The target is a bacterial proline-tRNA ligase class II C-terminal domain-containing protein.

Target sequence: MPERLDAFQAQLLEDAIARREQNSYRGVETIGELAEILDGSGGYVYTGWSGDPAVEERIKEETKGTLRCIPGEEFRSAEAPTKCIGGEGDATMEVVWARAY

Starting minibinder sequence: SKEKRRIERLKKALRKIMNSMIRIQEKNPTLPFEELGEKALEENGYSLEKLSELEKKYIKTFFLILYNEVAWGKKEDYDVAEKFINA

Co-folded model of the target and the binder:
Amino acid sequence: MPERLDAFQAQLLEDAIARREQNSYRGVETIGELAEILDGSGGYVYTGWSGDPAVEERIKEETKGTLRCIPGEEFRSAEAPTKCIGGEGDATMEVVWARAY
Amino acid sequence: SKEKRRIERLKKALRKIMNSMIRIQEKNPTLPFEELGEKALEENGYSLEKLSELEKKYIKTFFLILYNEVAWGKKEDYDVAEKFINA
């Protein structure tokens, strides 16, 4: 039934959004904060990033966190981060970090 | 109906499309979401432009579920996406 399929699929999307938000950490500015979250509860950590691969490498080495995505309009933080994680330079984008394992 | 059969065919391809999205995103984490979805469709013999409006709505809903659930990373936690595929 097309209408029933649409309603079920819409509910599945709502479930995925709720689950993601329950595990999302926004406004994170330091690598120390990022590490604490990933070592603790885990989840999806939203930070600014300059695009510098050296920062990405440092985060992987220090926290085991990897870059997952640039959040789309529906999920980006209400206030765009202005500084790259770790405070080194300006953010050119918001990104999401998580631990793969 | 013909439209229903097209949706059922697309549904059978969802797992391959999902696997493509995960692999492409892992190699290209800064790829815009819209391009990621298009590339995954193309790898699997689909073109977004050739899909009907109903097929587009169906597949875009699936892509949004994936985006929200998996952070475009690893396969461990696709619970909602699996429910969508198996529905």
């Amino acid at each position: 039934m097309p209408e029933r399929l649409d309603a079920f699929q819409a509910q599945l999307l709502e479930d995925a959004i709720a689950r993601r938000e329950q595990n999302s950490y926004r406004g994170v500015e330091t690598i120390g904060e990022l590490a604490e979250i990933l070592d603790g509860s885990g989840g999806y950590v939203y930070t600014g990033w300059s695009g510098d691969p050296a920062v990405e490498e440092r985060i992987k080495e220090e926290t085991k966190g990897t870059l997952r995505c640039i959040p789309g309009e529906e999920f980006r933080s209400a206030e765009a981060p202005t500084k790259c994680i770790g405070g080194e330079g300006d953010a050119t984008m918001e990104v999401v970090w998580a631990r793969a394992y | 109906s013909k439209e229903k059969r097209r949706i059922e065919r697309l549904k059978k391809a969802l797992r391959k499309i999902m696997n493509s999205m995960i692999r492409i995103q892992e190699k290209n984490p800064t790829l815009p979401f819209e391009e990621l979805g298009e590339k995954a469709l193309e790898e699997n013999g689909y073109s977004l432009e050739k899909l009907s409006e109903l097929e587009k709505k169906y597949i875009k809903t699936f892509f949004l579920i994936l985006y929200n659930e998996v952070a475009w990373g690893k396969k461990e936690d696709y619970d909602v996406a699996e429910k969508f595929i198996n529905a």

All structures and binding outcomes here are computed predictions, not measurements.

## Mutant 1: E76H+A87Q

For predicted binding, E76H+A87Q is inconsequential. Binder position 76 makes no steady contact as either residue. At the binder's C-terminus, Gln87 keeps alanine's contact with target Phe8 and also reaches Leu5, without evident benefit. The starting design remains the parent, the best design so far, on which the next mutant is built.

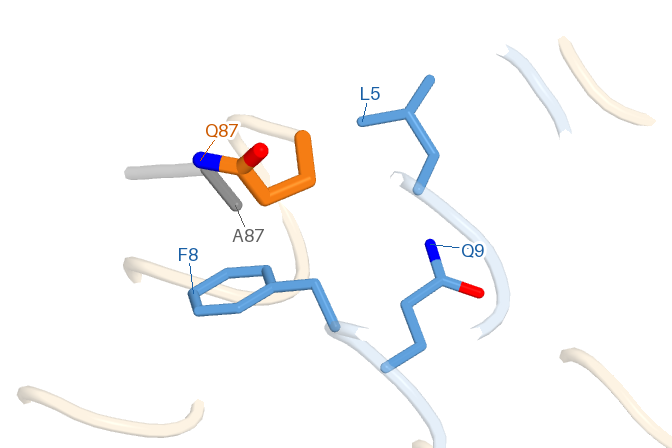
A87Q beside target Leu5, Phe8 and Gln9, with the old side chain gray, the new one orange and target residues blue. Throughout, dashed lines are the polar contacts of just the one model drawn; only those that persist from model to model count as bonds in the text.

## Mutant 2: A71D+F84Q

In this binder, A71D+F84Q sharply reduces predicted binding. The parent's Ala71 grazes target Arg20, Tyr44, Arg68 and Cys69, while its Phe84 packs against target Gln9 and Leu12. The mutant cannot be placed reliably, so crowding at 71 and lost hydrophobic packing at 84 are only possible explanations.

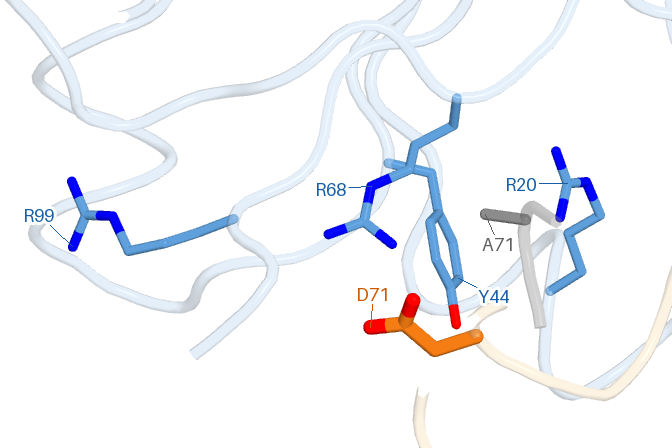
A71D laid onto the parent's pose, near target Arg20, Tyr44 and Arg68.

## Mutant 3: G73L+F84N

As a result of G73L+F84N, computed affinity falls steeply, and no dependable pose emerges. Binder Gly73 only brushes target Arg68, but its loop may need glycine's flexibility. Asparagine at 84 also removes the ring that covered target Gln9 and Leu12.

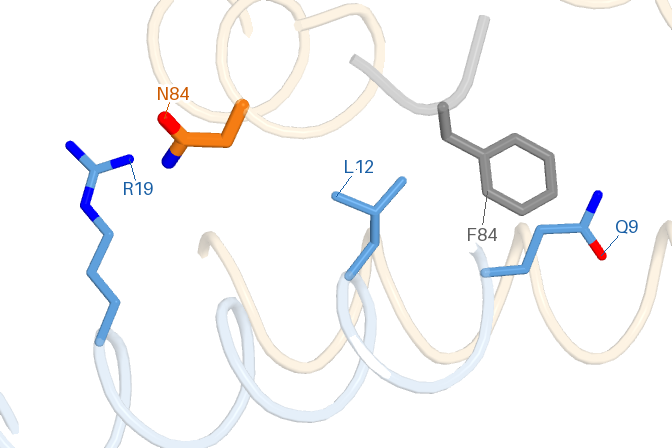
F84N overlaid on the parent's pose, near target Gln9, Leu12 and Arg19.

## Mutant 4: Y67R+F84I

With Y67R+F84I, the binder is expected to grip more loosely than the parent. Binder Tyr67 lies against target Cys69, Pro71 and Phe75 and hydrogen-bonds to the backbone of Ile70 and Gly72. Flexible, charged arginine may suit that patch poorly, but the mutant's pose is uncertain and Phe84 changes too.

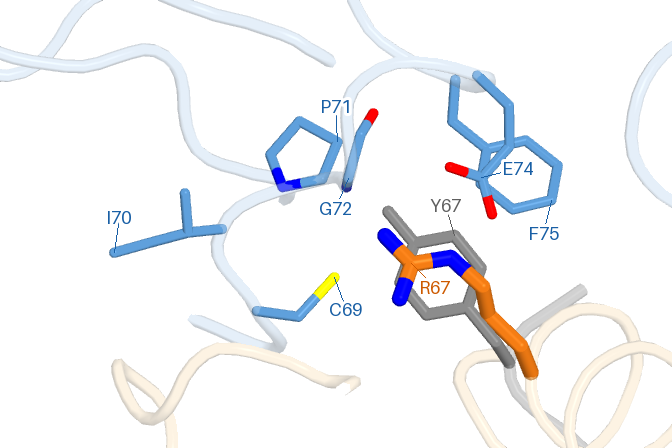
Y67R among target Cys69, Pro71, Gly72 and Phe75.

## Mutant 5: T30H+P32A+V70I

The T30H+P32A+V70I variant is predicted to be a much stronger binder, and it becomes the parent. Where binder Thr30 touched target Ile70, His30 packs against target Trp49, Glu56 and Leu67 and hydrogen-bonds to Glu56. Two previously unengaged binder positions join in: Ala32 touches target Ile70, and the binder's own Ile70 makes a backbone hydrogen bond to target Arg68.

The pose shifts, and binder Leu31 and Phe33 form backbone-to-backbone hydrogen bonds with target Ile70. Removing a rigid proline may let the loop pair this way, though no substitution can be credited alone.

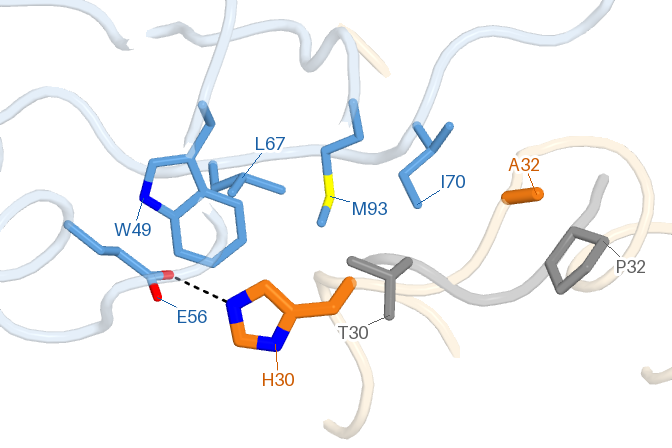
T30H and P32A with target Trp49, Glu56, Leu67 and Ile70.

## Mutant 6: A71Y+W72Y

A71Y+W72Y seems to diminish modelled affinity. In the parent, Ala71 touches target Tyr44, and Trp72 spans target Arg19, Asn23 and Gly42 through Tyr44. Tyr71 instead reaches target Arg68 and Cys69, and Tyr72 meets target Arg20, Tyr44, Tyr46 and Cys69. The accompanying shift costs binder His30 its hydrogen bond to target Glu56 and its packing on Trp49, which may outweigh the new contacts.

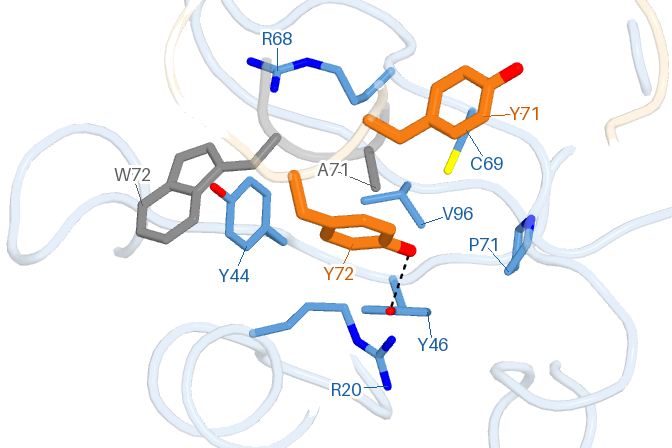
A71Y and W72Y near target Arg20, Tyr44, Tyr46 and Cys69.

## Mutant 7: F33K+N68W+A87I

For predicted binding, F33K+N68W+A87I is very harmful. The parent's Phe33 rests on target Phe75, its Ala87 on target Phe8, and its Asn68 hydrogen-bonds to the backbone of target Ala16. Tryptophan may be too bulky at 68, but without a trustworthy pose the cause stays open.

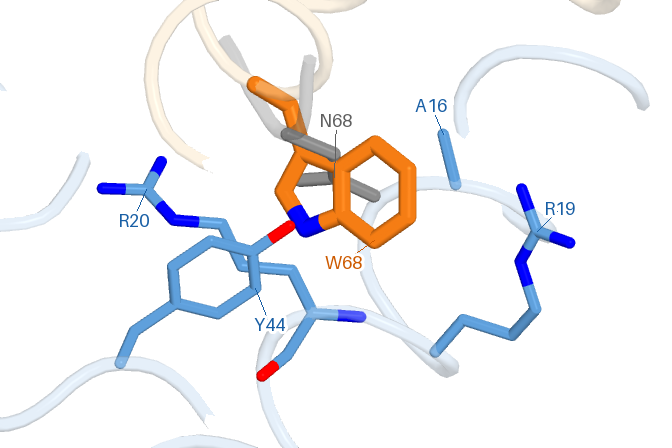
N68W beside target Ala16, Arg19, Arg20 and Tyr44.

## Mutant 8: Y67F+I70V+W72F

Here Y67F+I70V+W72F reduces computed binding. Phe67 still packs against target Arg20 and Phe75 but lacks the hydroxyl that bonded to Tyr46. Val70 loses the backbone bond to target Arg68. Phe72 keeps target Tyr44 but leaves Arg19 and Asn23 for Arg68, Val96 and Ala98. Even conservative substitutions can remove specific interactions.

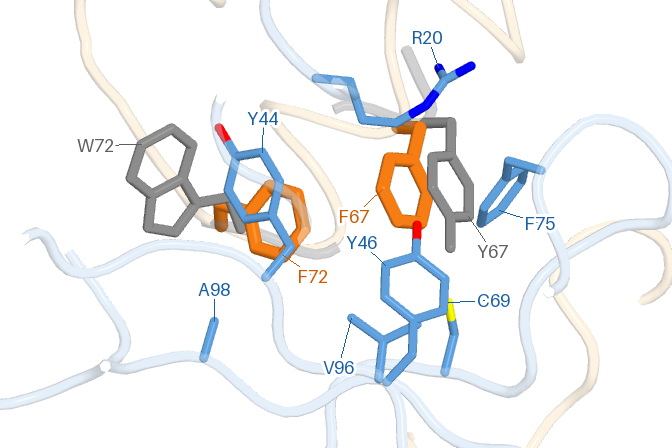
W72F and Y67F with target Arg20, Tyr44, Tyr46 and Phe75.

## Mutant 9: Y67M+N68M

With Y67M+N68M, predicted affinity decreases greatly. Met67 retains only target Phe75, giving up Arg20 and the bond to Tyr46. Met68 contacts target Ala16, Arg20 and Tyr44 but loses asparagine's hydrogen bond to Ala16. Binder Leu31 also unpairs from target Ile70. Nonpolar packing appears to be a poor replacement for these hydrogen bonds.

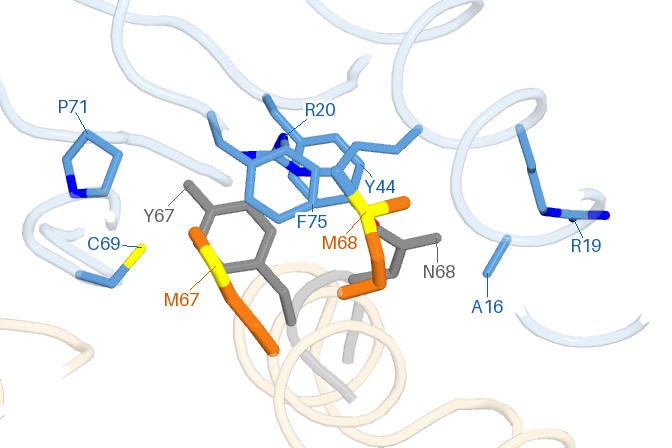
N68M and Y67M near target Ala16, Arg20, Tyr44 and Phe75.

## Mutant 10: L31F+A71G+F84R

Once L31F+A71G+F84R is made, the predicted grip is far looser, with no reliable pose. Binder Leu31 bonds through its backbone, so the effect of a ring there is unclear. Gly71 removes the methyl that touched target Tyr44 and may weaken helix 3, while Arg84 puts a charge where phenylalanine met target Leu12.

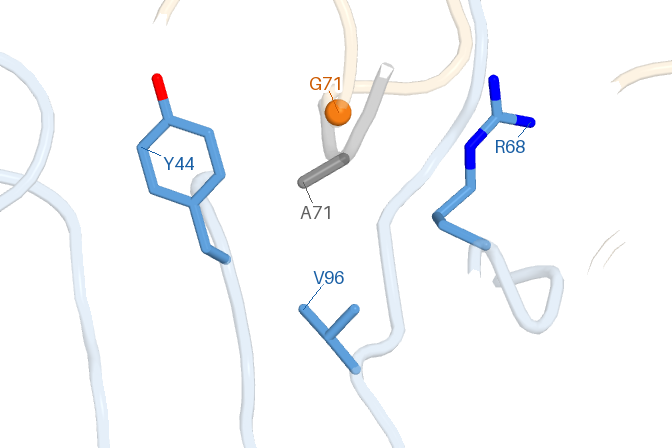
A71G laid onto the parent's pose, near target Tyr44, Arg68 and Val96.

## Mutant 11: H30R+E34R

Set against the parent, H30R+E34R is a much weaker predicted binder. Arg30 forms a salt bridge with target Glu56 but leaves Trp49 and Leu67. Arg34 loses glutamate's contacts with target Gly72 and the Glu73 backbone. The pose shifts and both backbone bonds to target Ile70 disappear, a loss the salt bridge apparently cannot repay.

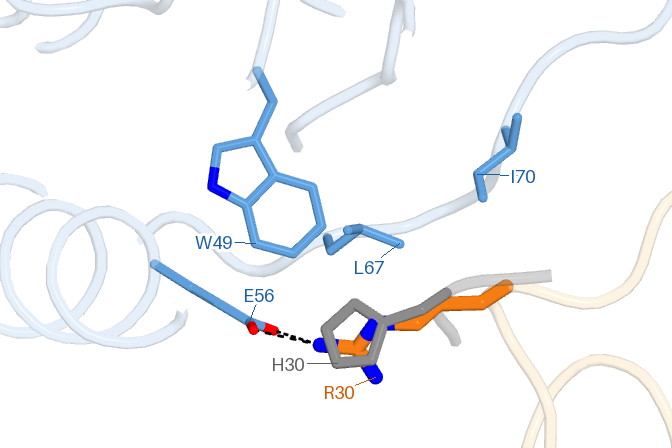
H30R with target Trp49, Glu56, Leu67 and Ile70.

## Mutant 12: F33H+D77N

F33H+D77N appears to diminish computed affinity severely. Histidine makes the ring facing target Phe75 more polar, and Asn77 lacks the charge that paired Asp77 with target Arg19. Either could matter; the pose is too uncertain to tell.

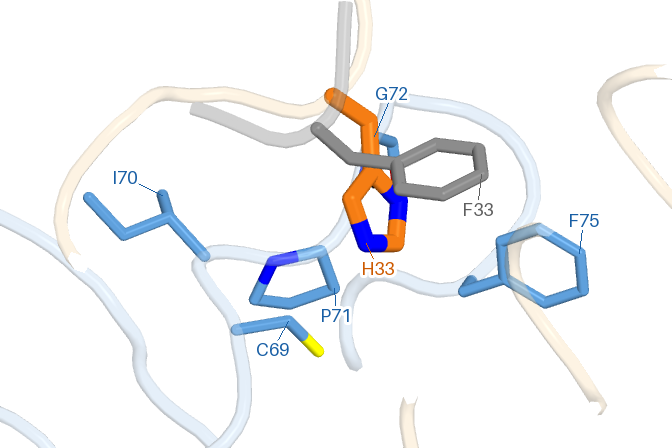
F33H near target Ile70, Gly72 and Phe75.

## Mutant 13: F33Y+E34L

For binding to the target, F33Y+E34L is predicted to be very damaging. Tyr33 adds a hydroxyl to the ring that met target Phe75, and the Leu34 side chain cannot hydrogen-bond to the backbone of target Glu73. No convincing pose is available to confirm either explanation.

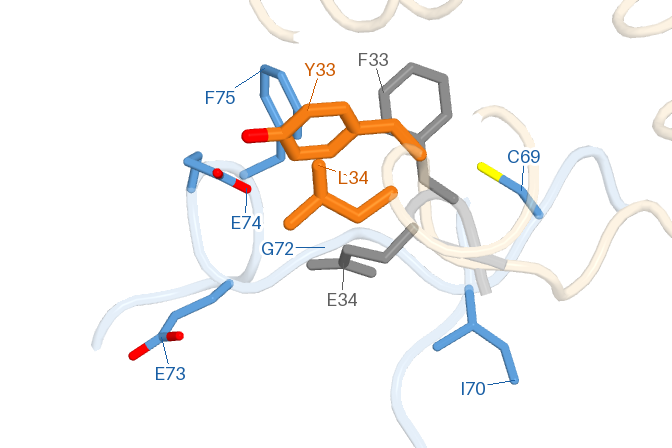
F33Y and E34L overlaid on the parent's pose, near target Gly72, Glu73, Glu74 and Phe75.

## Mutant 14: L36M+L48I

In this binder, L36M+L48I strongly boosts predicted binding, and both substitutions carry forward. Leu36 scarcely reached target Cys69; Met36 packs against it, and binder Pro29 gains a backbone-to-backbone hydrogen bond with the same cysteine. Position 48 has no steady target contact before or after. Methionine's longer reach is the likelier explanation, though Ile48 could act through the fold.

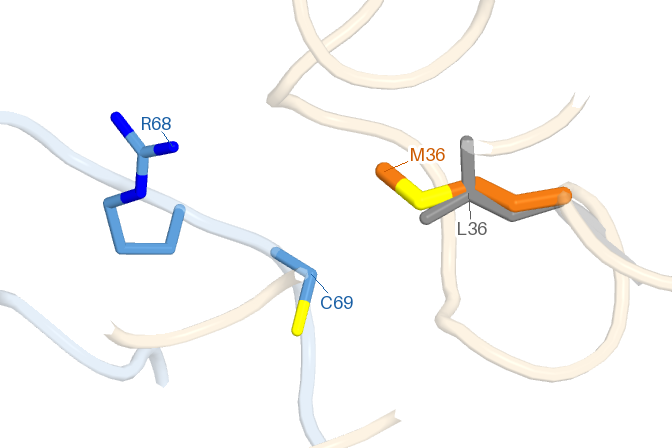
L36M beside target Arg68 and Cys69.

## Mutant 15: F33A+K74I

As a result of F33A+K74I, modelled affinity drops sharply. Ala33 keeps the backbone bond to target Ile70 and still touches Phe75, while Ile74 packs against target Ala100 and Tyr101, where lysine only grazed Tyr101. These contacts do not explain the drop. Losses elsewhere might, including the bonds from binder Pro29 to target Cys69 and binder Leu64 to target Arg20.

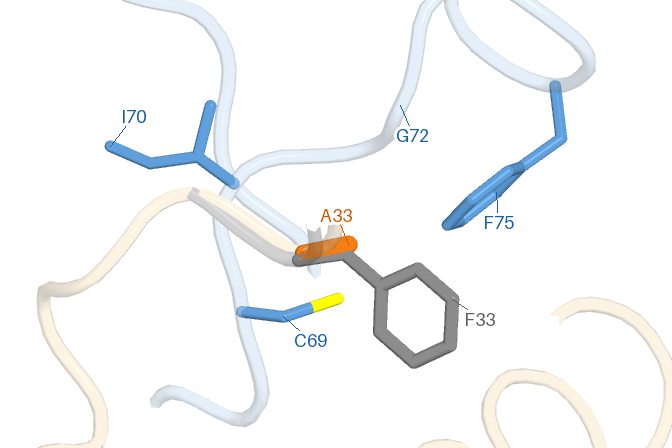
F33A with target Cys69, Ile70, Gly72 and Phe75.

## Mutant 16: Y67E+F84Y

With Y67E+F84Y, the binder is expected to hold the target less tightly. Glu67 gains a salt bridge with target Arg20 and a bond to the Gly72 backbone, but loses the bond to Tyr46. Tyr84 keeps its packing but loses a backbone bond to target Gln9. Binder Phe33 also leaves target Phe75. The new charge pairing seems insufficient compensation.

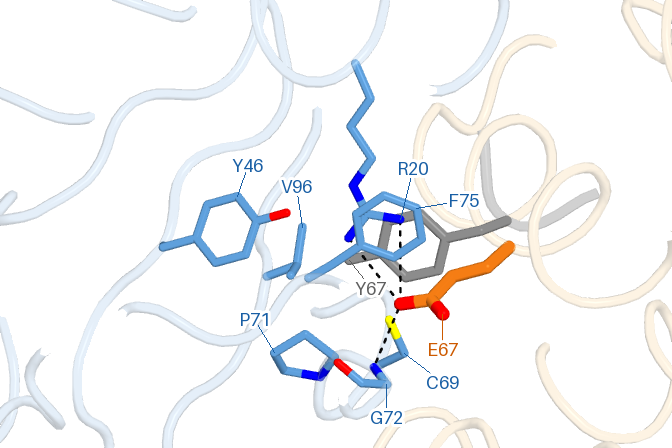
Y67E among target Arg20, Tyr46, Gly72 and Phe75.

## Mutant 17: L54G+I65V

The L54G+I65V variant is a stronger predicted binder and becomes the parent. Gly54 gives up leucine's contact with target Glu3, and Val65 keeps target Leu13 but loses Leu12. Those losses do not explain the gain. Binder Tyr67 now touches target Tyr44, so smaller side chains may let helix 3 settle better.

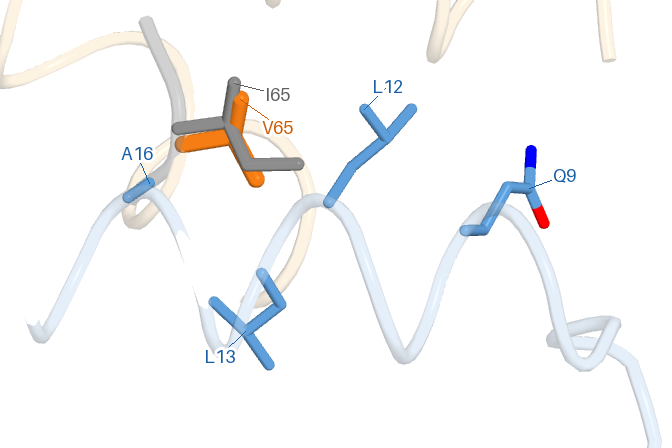
I65V near target Gln9, Leu12, Leu13 and Ala16.

## Mutant 18: F33Q+V80A

F33Q+V80A seems to leave predicted affinity intact, and the parent stays. Gln33 preserves the contacts with target Ile70 and Phe75 and adds a hydrogen bond to the Gly72 backbone. Ala80 nearly loses valine's contact with target Leu12. The effects may cancel, but position 33 evidently need not be aromatic in this context.

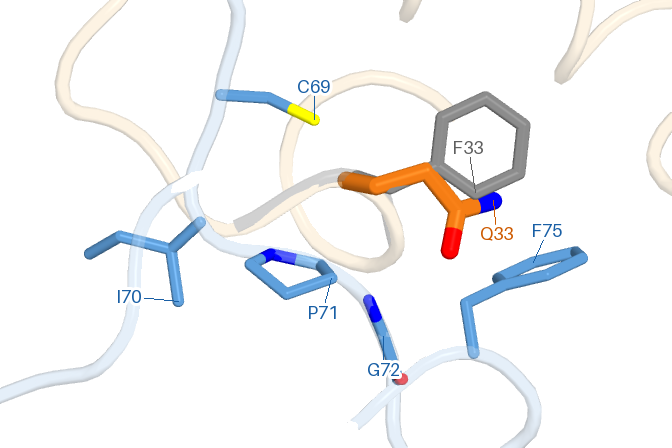
F33Q with target Ile70, Gly72 and Phe75.

## Mutant 19: L31Y+I70P

For computed binding, L31Y+I70P is very harmful. Tyr31 keeps the backbone pairing with target Ile70, while binder Pro70 trades a backbone bond to target Arg68 for one to Tyr44. Proline may distort helix 3, consistent with binder Tyr58 losing its bond to target Gln9, though Tyr31 could also contribute.

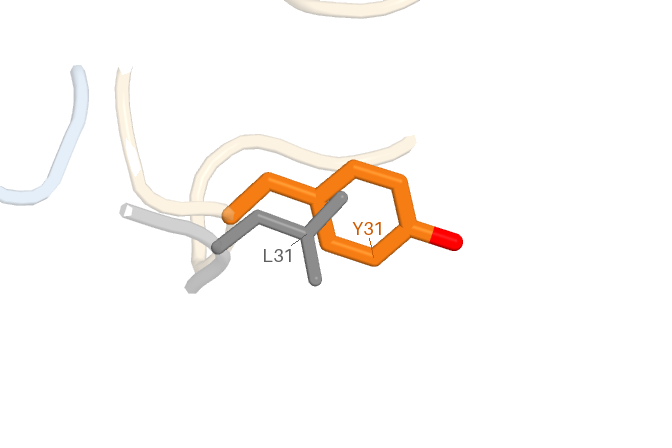
L31Y, with no target residue close enough to be drawn.

## The resulting design

The best design combines T30H+P32A+V70I, L36M+L48I and L54G+I65V. It is predicted to bind far better than the start, with a confidently modelled interface.

Final sequence: SKEKRRIERLKKALRKIMNSMIRIQEKNPHLAFEEMGEKALEENGYSIEKLSEGEKKYIKTFFLVLYNEIAWGKKEDYDVAEKFINA

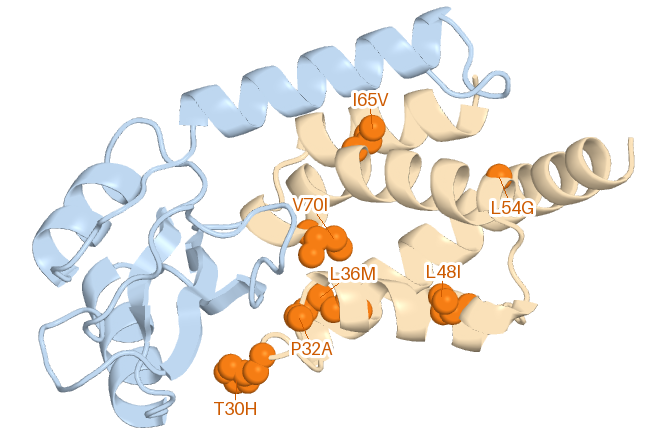
The final complex, with the target pale blue, the binder pale orange and substituted side chains as orange spheres.

## What this target wants

The predictions favor a binder segment at 29–33 whose backbone pairs with target Cys69 and Ile70. Around it, they favor histidine at 30 against target Trp49 and Glu56, alanine at 32, glutamate at 34 and methionine at 36. Position 33 accepts phenylalanine or glutamine against target Phe75.

On helix 3, they favor Tyr67 and Asn68, which combine packing with hydrogen bonds, along with Ile70, a small Ala71 and a broad Trp72 over target Tyr44. Nonpolar binder residues at 65 and 84 meet the target's Leu5–Leu13 stretch, and acidic ones at 76 and 77 pair with target Arg19.

The predictions disfavor proline at binder position 70, replacing Tyr67, Ala71, Trp72 or Phe84, and gaining a salt bridge at the expense of backbone hydrogen bonds. Because every mutant combines substitutions, these single-position preferences remain inferences.